# Designing a nanobody against an ArsR family regulator

The site on this ArsR family transcriptional regulator, from an Acidobacteriota bacterium, posed a problem of mixed chemistry. Its helices and loops placed leucines and aromatic rings beside charged and polar side chains, so a binder had to cover greasy surface without depriving polar groups of their partners. All structures and binding outcomes described here were computed predictions; none was measured.

Target sequence: MTDTELRELQRVTLDEVERGQILLVLANAYPRRLTPKVLRYLLKKRCYDLDSDNLDFHMEYLREKGGWVSIEGCEGSGQARPVRITPAGIDLIDSAS

Starting nanobody: QVKLQESGGGLVQPGGSLRLSCASSVPVRKLNVTGWYRQAPGKQRELVAGITSTGIIFYADSVKGRFTISRDDAKNTVFLQMNSLTTEDTAVYYCNALLRRGVFYLQYWGQGTQVTVSS

Predicted structure:
Amino acid sequence: MTDTELRELQRVTLDEVERGQILLVLANAYPRRLTPKVLRYLLKKRCYDLDSDNLDFHMEYLREKGGWVSIEGCEGSGQARPVRITPAGIDLIDSAS
Amino acid sequence: QVKLQESGGGLVQPGGSLRLSCASSVPVRKLNVTGWYRQAPGKQRELVAGITSTGIIFYADSVKGRFTISRDDAKNTVFLQMNSLTTEDTAVYYCNALLRRGVFYLQYWGQGTQVTVSS
Repeated sequence: MTDTELRELQRVTLDEVERGQILLVLANAYPRRLTPKVLRYLLKKRCYDLDSDNLDFHMEYLREKGGWVSIEGCEGSGQARPVRITPAGIDLIDSAS
Repeated sequence: QVKLQESGGGLVQPGGSLRLSCASSVPVRKLNVTGWYRQAPGKQRELVAGITSTGIIFYADSVKGRFTISRDDAKNTVFLQMNSLTTEDTAVYYCNALLRRGVFYLQYWGQGTQVTVSS
């Protein structure tokens, strides 16, 4: 019993926490979209310092894995590509309550 | 979303005691981990104590024997009893909660409460 819960806590990784924080920041902005630049700034103010490549990787993961974020614009176009949490992402956060 | 509100901070003399409270907007028993971090000036935020949904408790070595974490499920509140305080305990204390969602964790923070130990 106690060992199982301790092992679960030990498996918590920075990637898992960073993905959750991305969703929480985007949920606070909903329905507004945030550019990756603004998103990185807000995450850093919450003590989560992600570089651009890590943030891009997490955003694509969240989009592909569960459709929890929506990304505007064409990849590789030089555009800012604003991001927003989807209703599926909001439902996931709210189901905790 | 989970909202956390700390209270009970203040100024206390060395050797004194304070009790911090963290009120949660959701039942604490549904939070995988609830606990306390602190951040002293010029230092990184550090874990102080935590309690799991099933009641497993853990402490940082620097506070063992002096601090006690507890929770009151009826009040949705987690407490940190701090005894034998020293100036090295001076910090902003933050309530923190982890909530598992599939393949990631949601981490929630309170706004912090200042504890100052000074003669």

Residues are numbered sequentially along each chain, not by an antibody scheme, and belong to the nanobody unless labelled as the target's. The starting design engaged mainly through CDR3, the third of its binding loops. Phe104 and Leu106 covered largely nonpolar helical surface, Tyr105 made a backbone hydrogen bond with target Glu16, and Gln107 and framework Trp109 hydrogen-bonded to target Tyr48. Each mutant was compared with the parent sequence, meaning the best design up to that point.

(1) T54S in CDR2, with L99F and L106F in CDR3, was less likely to bind, by the model. Leu99 had touched target Ala96, and Leu106 target Gly20, Leu24 and Ile93, while Thr54 had no steady partner. The rings may have been too bulky, but the mutant had no reliable pose to confirm this.

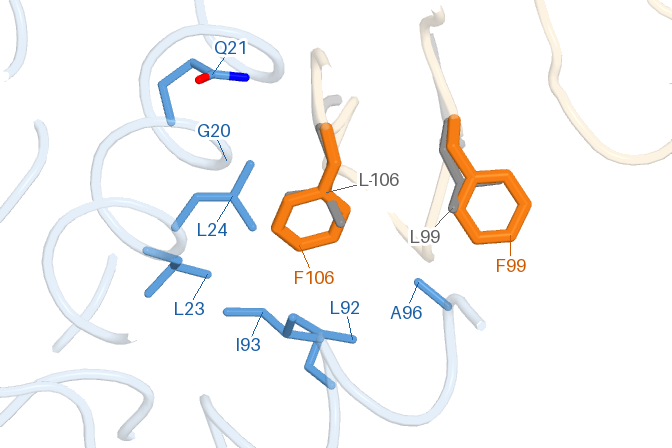
L106F and L99F near target Gly20, Leu24, Ile93 and Ala96, with old side chains gray, new ones orange and target residues blue. These views use one predicted model apiece and draw its polar contacts as dashes; some don't hold up in repeat predictions, and the text doesn't count them.

(2) N32R in CDR1, with Y105N and Q107D in CDR3, lowered the predicted chance of binding. Tyr105 and Gln107 had both rested against target Val17, whereas Asn32 had no lasting contact. No dependable complex emerged; the shorter polar replacements perhaps covered that valine poorly.

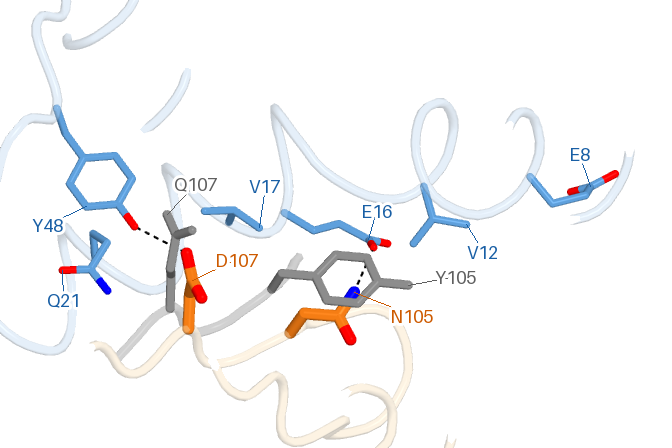
Q107D and Y105N beside target Glu16, Val17, Gln21 and Tyr48.

(3) With G102E and V103E in CDR3, the model found binding more likely. Glu102 lay against target Trp68 and Leu92, where glycine had made no steady contact. Val103 had simply touched target Tyr61, but Glu103 hydrogen-bonded to it and formed a salt bridge with target Lys65, suggesting that a carboxylate suited this polar edge. Framework Leu47 also reached target Leu6. This mutant became the parent sequence.

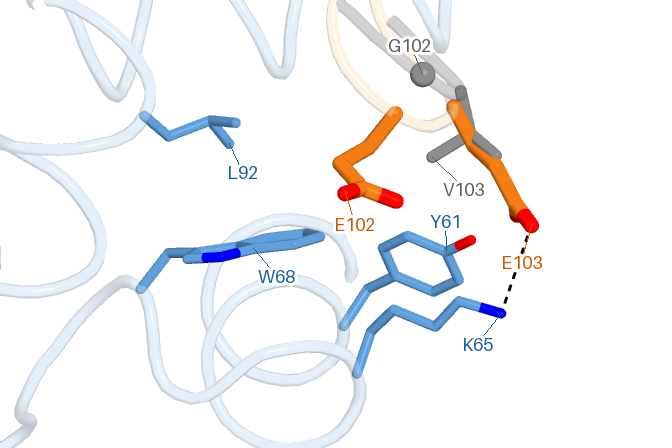
V103E and G102E with target Tyr61, Lys65, Trp68 and Leu92.

(4) V33A, F58Y and R101A, one in each binding loop, made binding far more likely in the model. Ala33 gained contact with target Leu6, and Tyr58 lay on target Thr4 and Leu9, where phenylalanine had met Met1, Leu6 and Leu9. Ala101 still touched target Leu92 but lacked arginine's hydrogen bond to the target Ser95 backbone. The pose shifted: Asn32 reached target Gln10, framework Tyr37 hydrogen-bonded to target Glu5 and the Leu6 backbone, and Arg100 lost its salt bridge with target Glu16. Smaller side chains may have let the target's N-terminal segment settle closer, though no mutation was isolated. All three were carried forward.

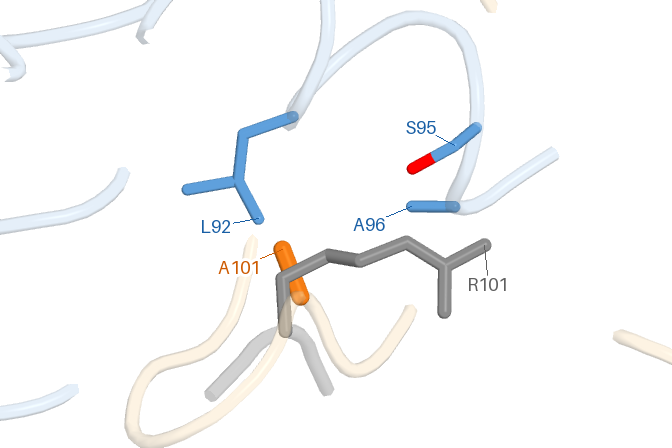
R101A near target Leu92, Ser95 and Ala96.

(5) The CDR3 mutations L98D, F104D and Q107A left the nanobody far less likely to bind, by the model, and without a credible pose. Leu98 had covered target Leu6 and Arg7, and Phe104 had nestled among target Arg19, Leu23, Leu62, Trp68 and Leu92. Burying carboxylates there would probably be costly, since they must shed tightly held water.

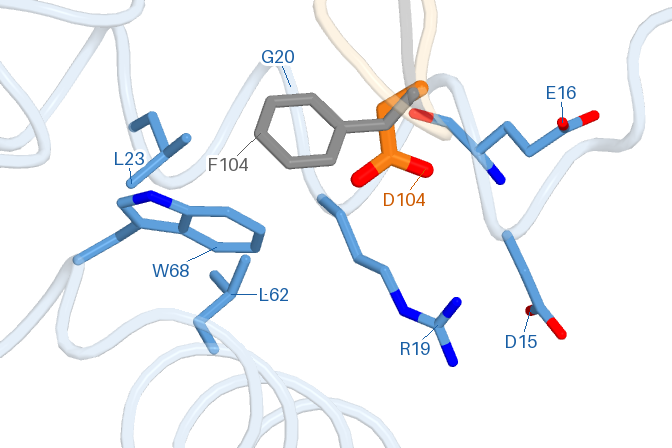
F104D, laid onto the parent's pose, among target Arg19, Leu23, Leu62 and Trp68.

(6) For S53Y in CDR2, with F104Y and Y108L, the predicted likelihood of binding fell sharply. Ser53 had only grazed target Gln10, and Tyr108 had leaned on target Leu24. A hydroxyl at 104 may have suited the greasy pocket poorly, but the mutant's placement was too uncertain to tell.

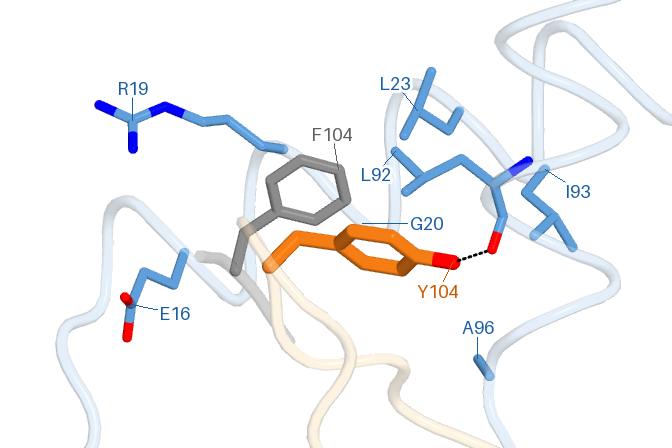
F104Y beside target Arg19, Gly20, Leu23 and Leu92.

(7) A33Q, L98V and L106T gave a mutant that the model rated far less likely to bind and could not place with confidence. Ala33 and Leu98 had shared target Leu6, while Leu106 had bridged target Leu24 and Ile93. Valine and threonine branch close to the backbone and may have lacked leucine's reach.

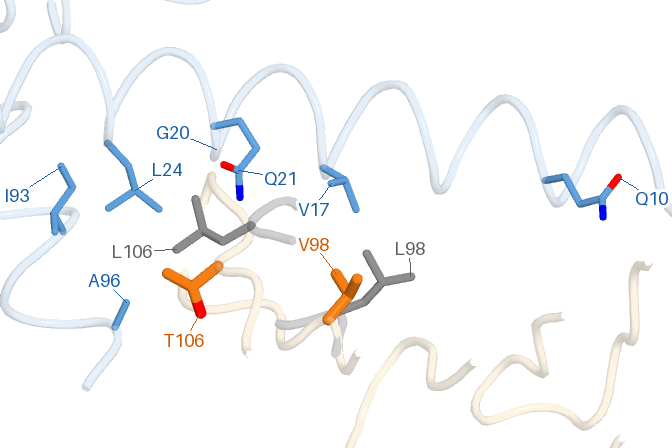
L106T and L98V with target Gln10, Gly20, Leu24 and Ile93.

(8) Binding was predicted to be less likely with A33D, E103D and Q107A. In a shifted pose, Asp33 traded packing on target Leu6 for a salt bridge with target Arg11. Asp103 kept the bonds to target Tyr61 and Lys65, while Ala107 retained only the backbone hydrogen bond to target Gln21. Tyr37 also lost target Glu5, and the new charge pairing apparently did not repay these losses.

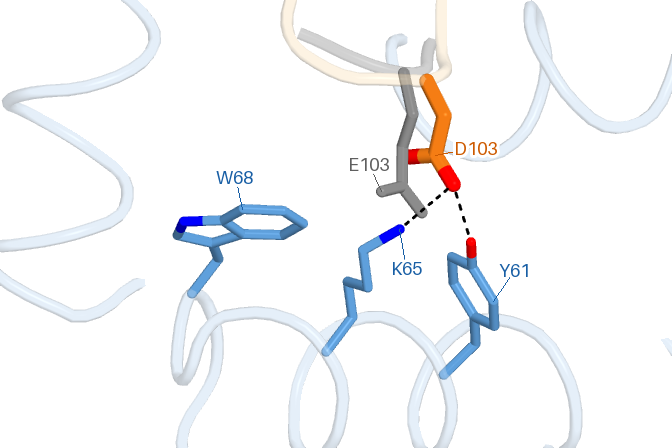
E103D facing target Tyr61, Lys65 and Trp68.

(9) K30S in CDR1, G50W in CDR2 and L106A greatly reduced the modelled chance of binding. Lys30 had brushed target Ser97, and Gly50 target Leu6 and Leu9. Tryptophan might have crowded those leucines, and alanine might have left a gap over target Gly20, but no trustworthy structure separated these possibilities.

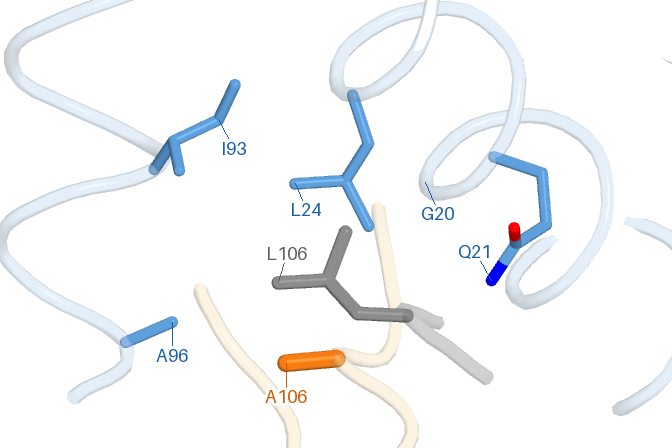
L106A near target Gly20, Leu24 and Ile93.

(10) The mutant carrying Y58F, L98D and E103R was less likely to bind, according to the model. Asp98 lost leucine's hold on target Leu6 and Arg7, and Phe58 moved to target Met1 and Leu6. Arg103 gave up the bonds to target Tyr61 and Lys65, plausibly repelled by the lysine, and merely skimmed target Glu16.

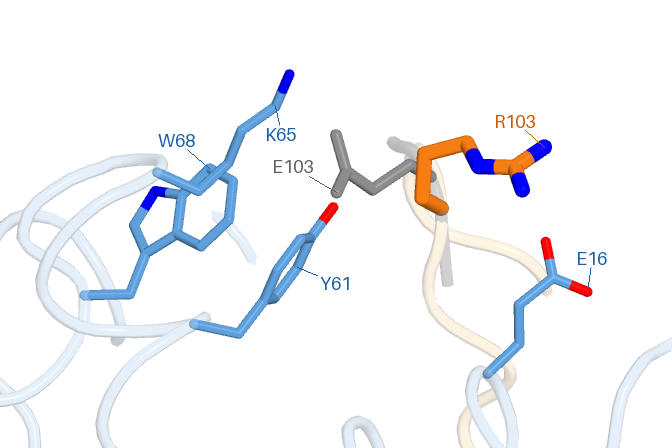
E103R with target Glu16, Tyr61, Lys65 and Trp68.

(11) A33H, L98P and F104L together made binding less likely in the prediction. His33 hydrogen-bonded to target Gln10, but neither it nor Pro98 held target Leu6, and Tyr37 lost its bond to that residue's backbone. Leu104 stayed in the pocket without reaching target Leu62 or Trp68. Thinner packing in either region could have been responsible.

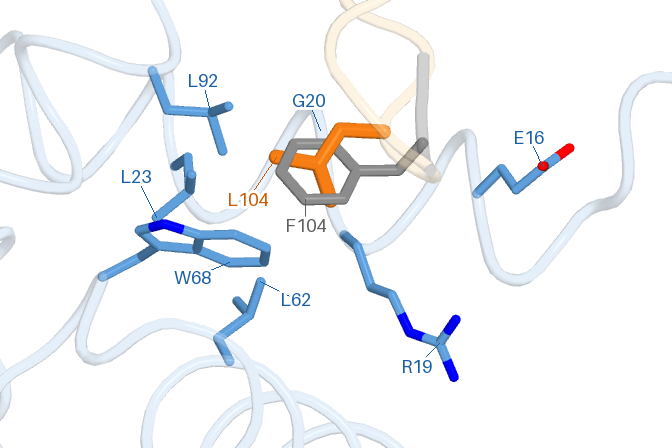
F104L among target Arg19, Leu23, Leu62, Trp68 and Leu92.

(12) Pairing L98I with Y108Q made the nanobody far less likely to bind, by the model. Its pose was unresolved. Isoleucine is as greasy as leucine but may have fitted target Leu6 differently, or glutamine may have been a poor substitute for the ring against target Leu24.

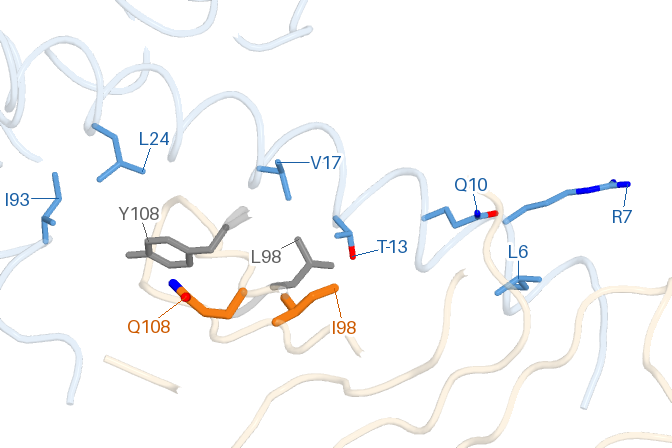
L98I and Y108Q near target Leu6, Arg7 and Leu24.

(13) G50Q with F104Y brought a steep drop in the predicted chance of binding, and no convincing complex. Glutamine added bulk where glycine had just met target Leu6 and Leu9, and tyrosine again added a hydroxyl to a ring that had faced target leucines. Either could have disturbed the fit.

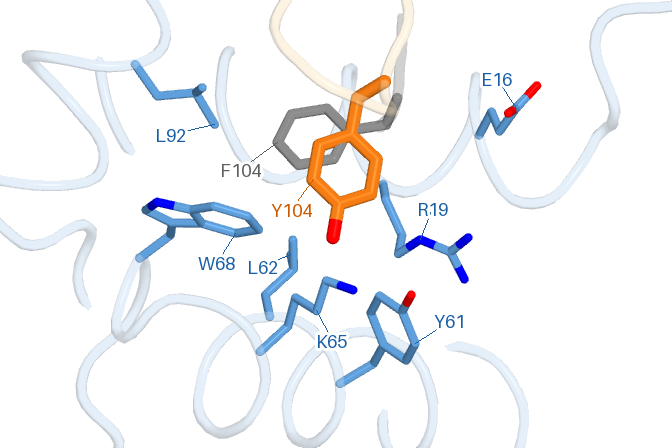
F104Y with target Arg19, Leu62, Trp68 and Leu92.

(14) After N32D, L98A and Y105V, the model judged binding less likely. Val105 preserved the backbone hydrogen bond with target Glu16 and touched target Val12 and Val17. Asp32, however, lost target Gln10, and Ala98 lost target Leu6 and Arg7, which suggested that the trouble lay along the target's N-terminal segment.

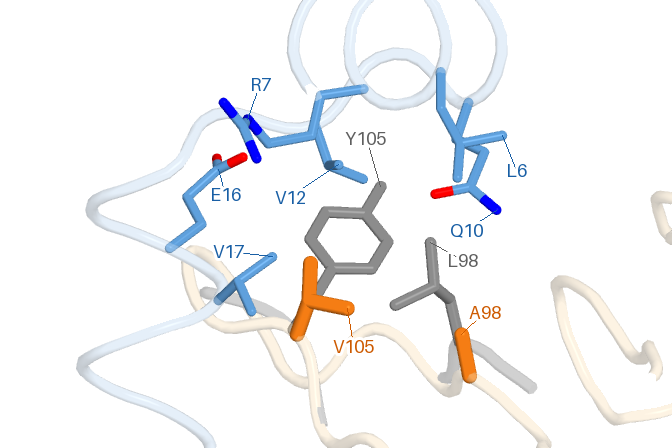
Y105V and L98A beside target Leu6, Arg7, Val12, Glu16 and Val17.

(15) Y58M, E102G and E103S yielded a mutant predicted to be less likely to bind. Met58 kept tyrosine's contacts with target Thr4 and Leu9. Gly102 scarcely reached target Leu92, and Ser103 lost the bonds to target Tyr61 and Lys65, so the shortened CDR3 side chains seemed the likelier cause.

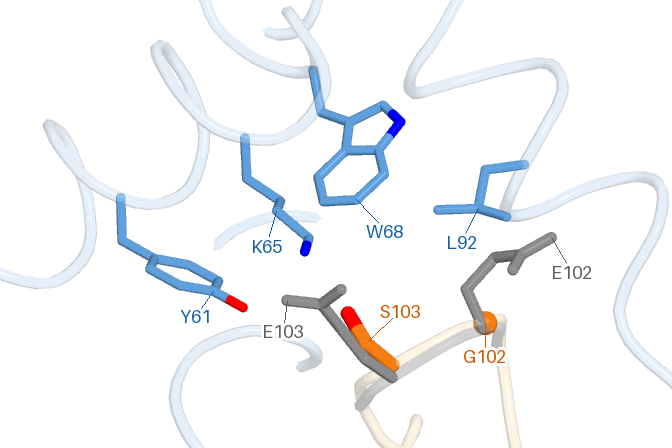
E103S and E102G near target Tyr61, Lys65, Trp68 and Leu92.

(16) L99V, F104P and Q107A raised the modelled likelihood of binding. Val99 kept target Ala96 but not Ser97, and Pro104 kept all of phenylalanine's partners except target Leu62. Ala107 released target Val17 and Tyr48 while retaining its backbone bond to target Gln21. Nearby, Glu102 moved from target Leu92 to Trp68, and Glu103 exchanged its bonds to target Tyr61 and Lys65 for a salt bridge with target Arg19, close to the like charge of target Glu16. These contacts did not clearly explain the gain; proline may have stiffened the loop in a useful shape. This mutant became the parent sequence.

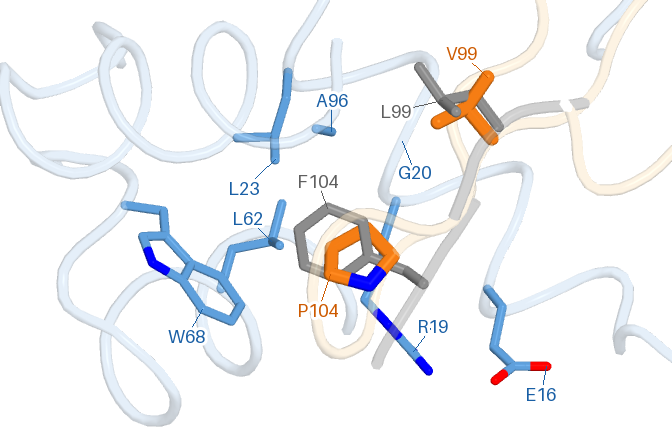
F104P and L99V with target Arg19, Leu23, Trp68 and Ala96.

(17) With N32E, I56L and E103S, binding became far less likely in the model. Glu32 lost asparagine's contact with target Gln10, and residue 56 in CDR2 switched from target Leu9 to Leu6. Ser103 escaped the like charge of target Glu16 but forfeited the salt bridge with target Arg19 and most contact with target Tyr61, possibly a poor exchange.

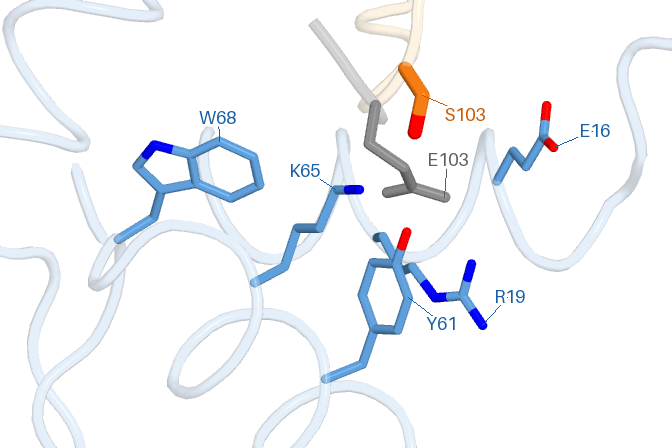
E103S beside target Glu16, Arg19 and Tyr61.

(18) L106T plus A107S was far less likely to bind, by the model, which found no secure placement. Ala107 had engaged target Gln21 through its backbone, something serine could also do. Suspicion therefore fell more on placing a short, polar threonine against target Gly20, Leu24 and Ile93.

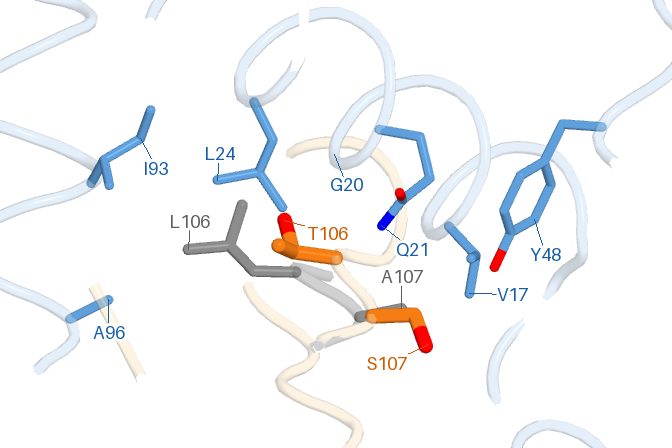
L106T and A107S, laid onto the parent's pose, near target Gly20, Gln21, Leu24 and Ile93.

(19) P104K, Y105F and Y108Q cut the predicted chance of binding severely. Lysine brought a positive charge to a position that had touched target Arg19 and Leu23, and glutamine removed the ring lying on target Leu24. Both looked more disruptive than losing the Tyr105 hydroxyl, although no reliable pose supported that reading.

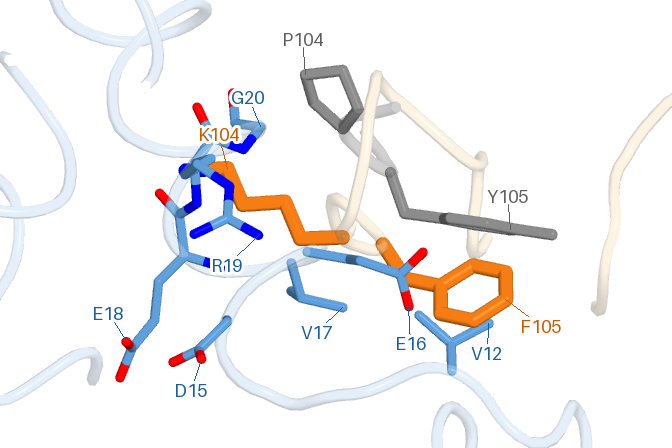
Y105F and P104K, laid onto the parent's pose, with target Val12, Glu16, Val17 and Arg19.

The best design was mutant 16, which combined V33A, F58Y, L99V, R101A, G102E, V103E, F104P and Q107A. By the model, it was far more likely to bind than the starting nanobody, and its interface was predicted with confidence.

Final sequence: QVKLQESGGGLVQPGGSLRLSCASSVPVRKLNATGWYRQAPGKQRELVAGITSTGIIYYADSVKGRFTISRDDAKNTVFLQMNSLTTEDTAVYYCNALVRAEEPYLAYWGQGTQVTVSS

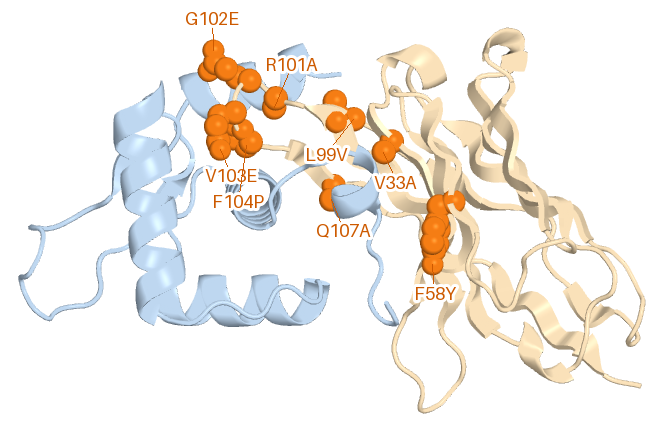
The final complex, with the target pale blue, the nanobody pale orange and side chains that differ from the start as orange spheres.

The predictions favored a nonpolar CDR3 core: Pro104 against target Leu23, Trp68 and Leu92, Leu106 over target Gly20, Leu24 and Ile93, and Tyr108 on target Leu24. Phenylalanine also served at 104. Residues 105 and 107 supplied backbone hydrogen bonds to target Glu16 and Gln21, with alanine sufficient at 107. At the edge, glutamates were favored at 102 and 103, the latter pairing with target Lys65 or Arg19.

The model also favored a close fit to the target's N-terminal segment, with small Ala33 and greasy Leu98 on target Leu6, Tyr37 bonded to target Glu5, Asn32 on target Gln10, and Ile56 and Tyr58 on target Leu9. It disfavored mutants that replaced Leu98, Leu106 or Tyr108, put a charge or hydroxyl at 104, enlarged Ala33 or Gly50, charged position 32, or shortened Glu103 or reversed its charge. Because mutations always came in groups, each of these preferences remained an inference from combinations.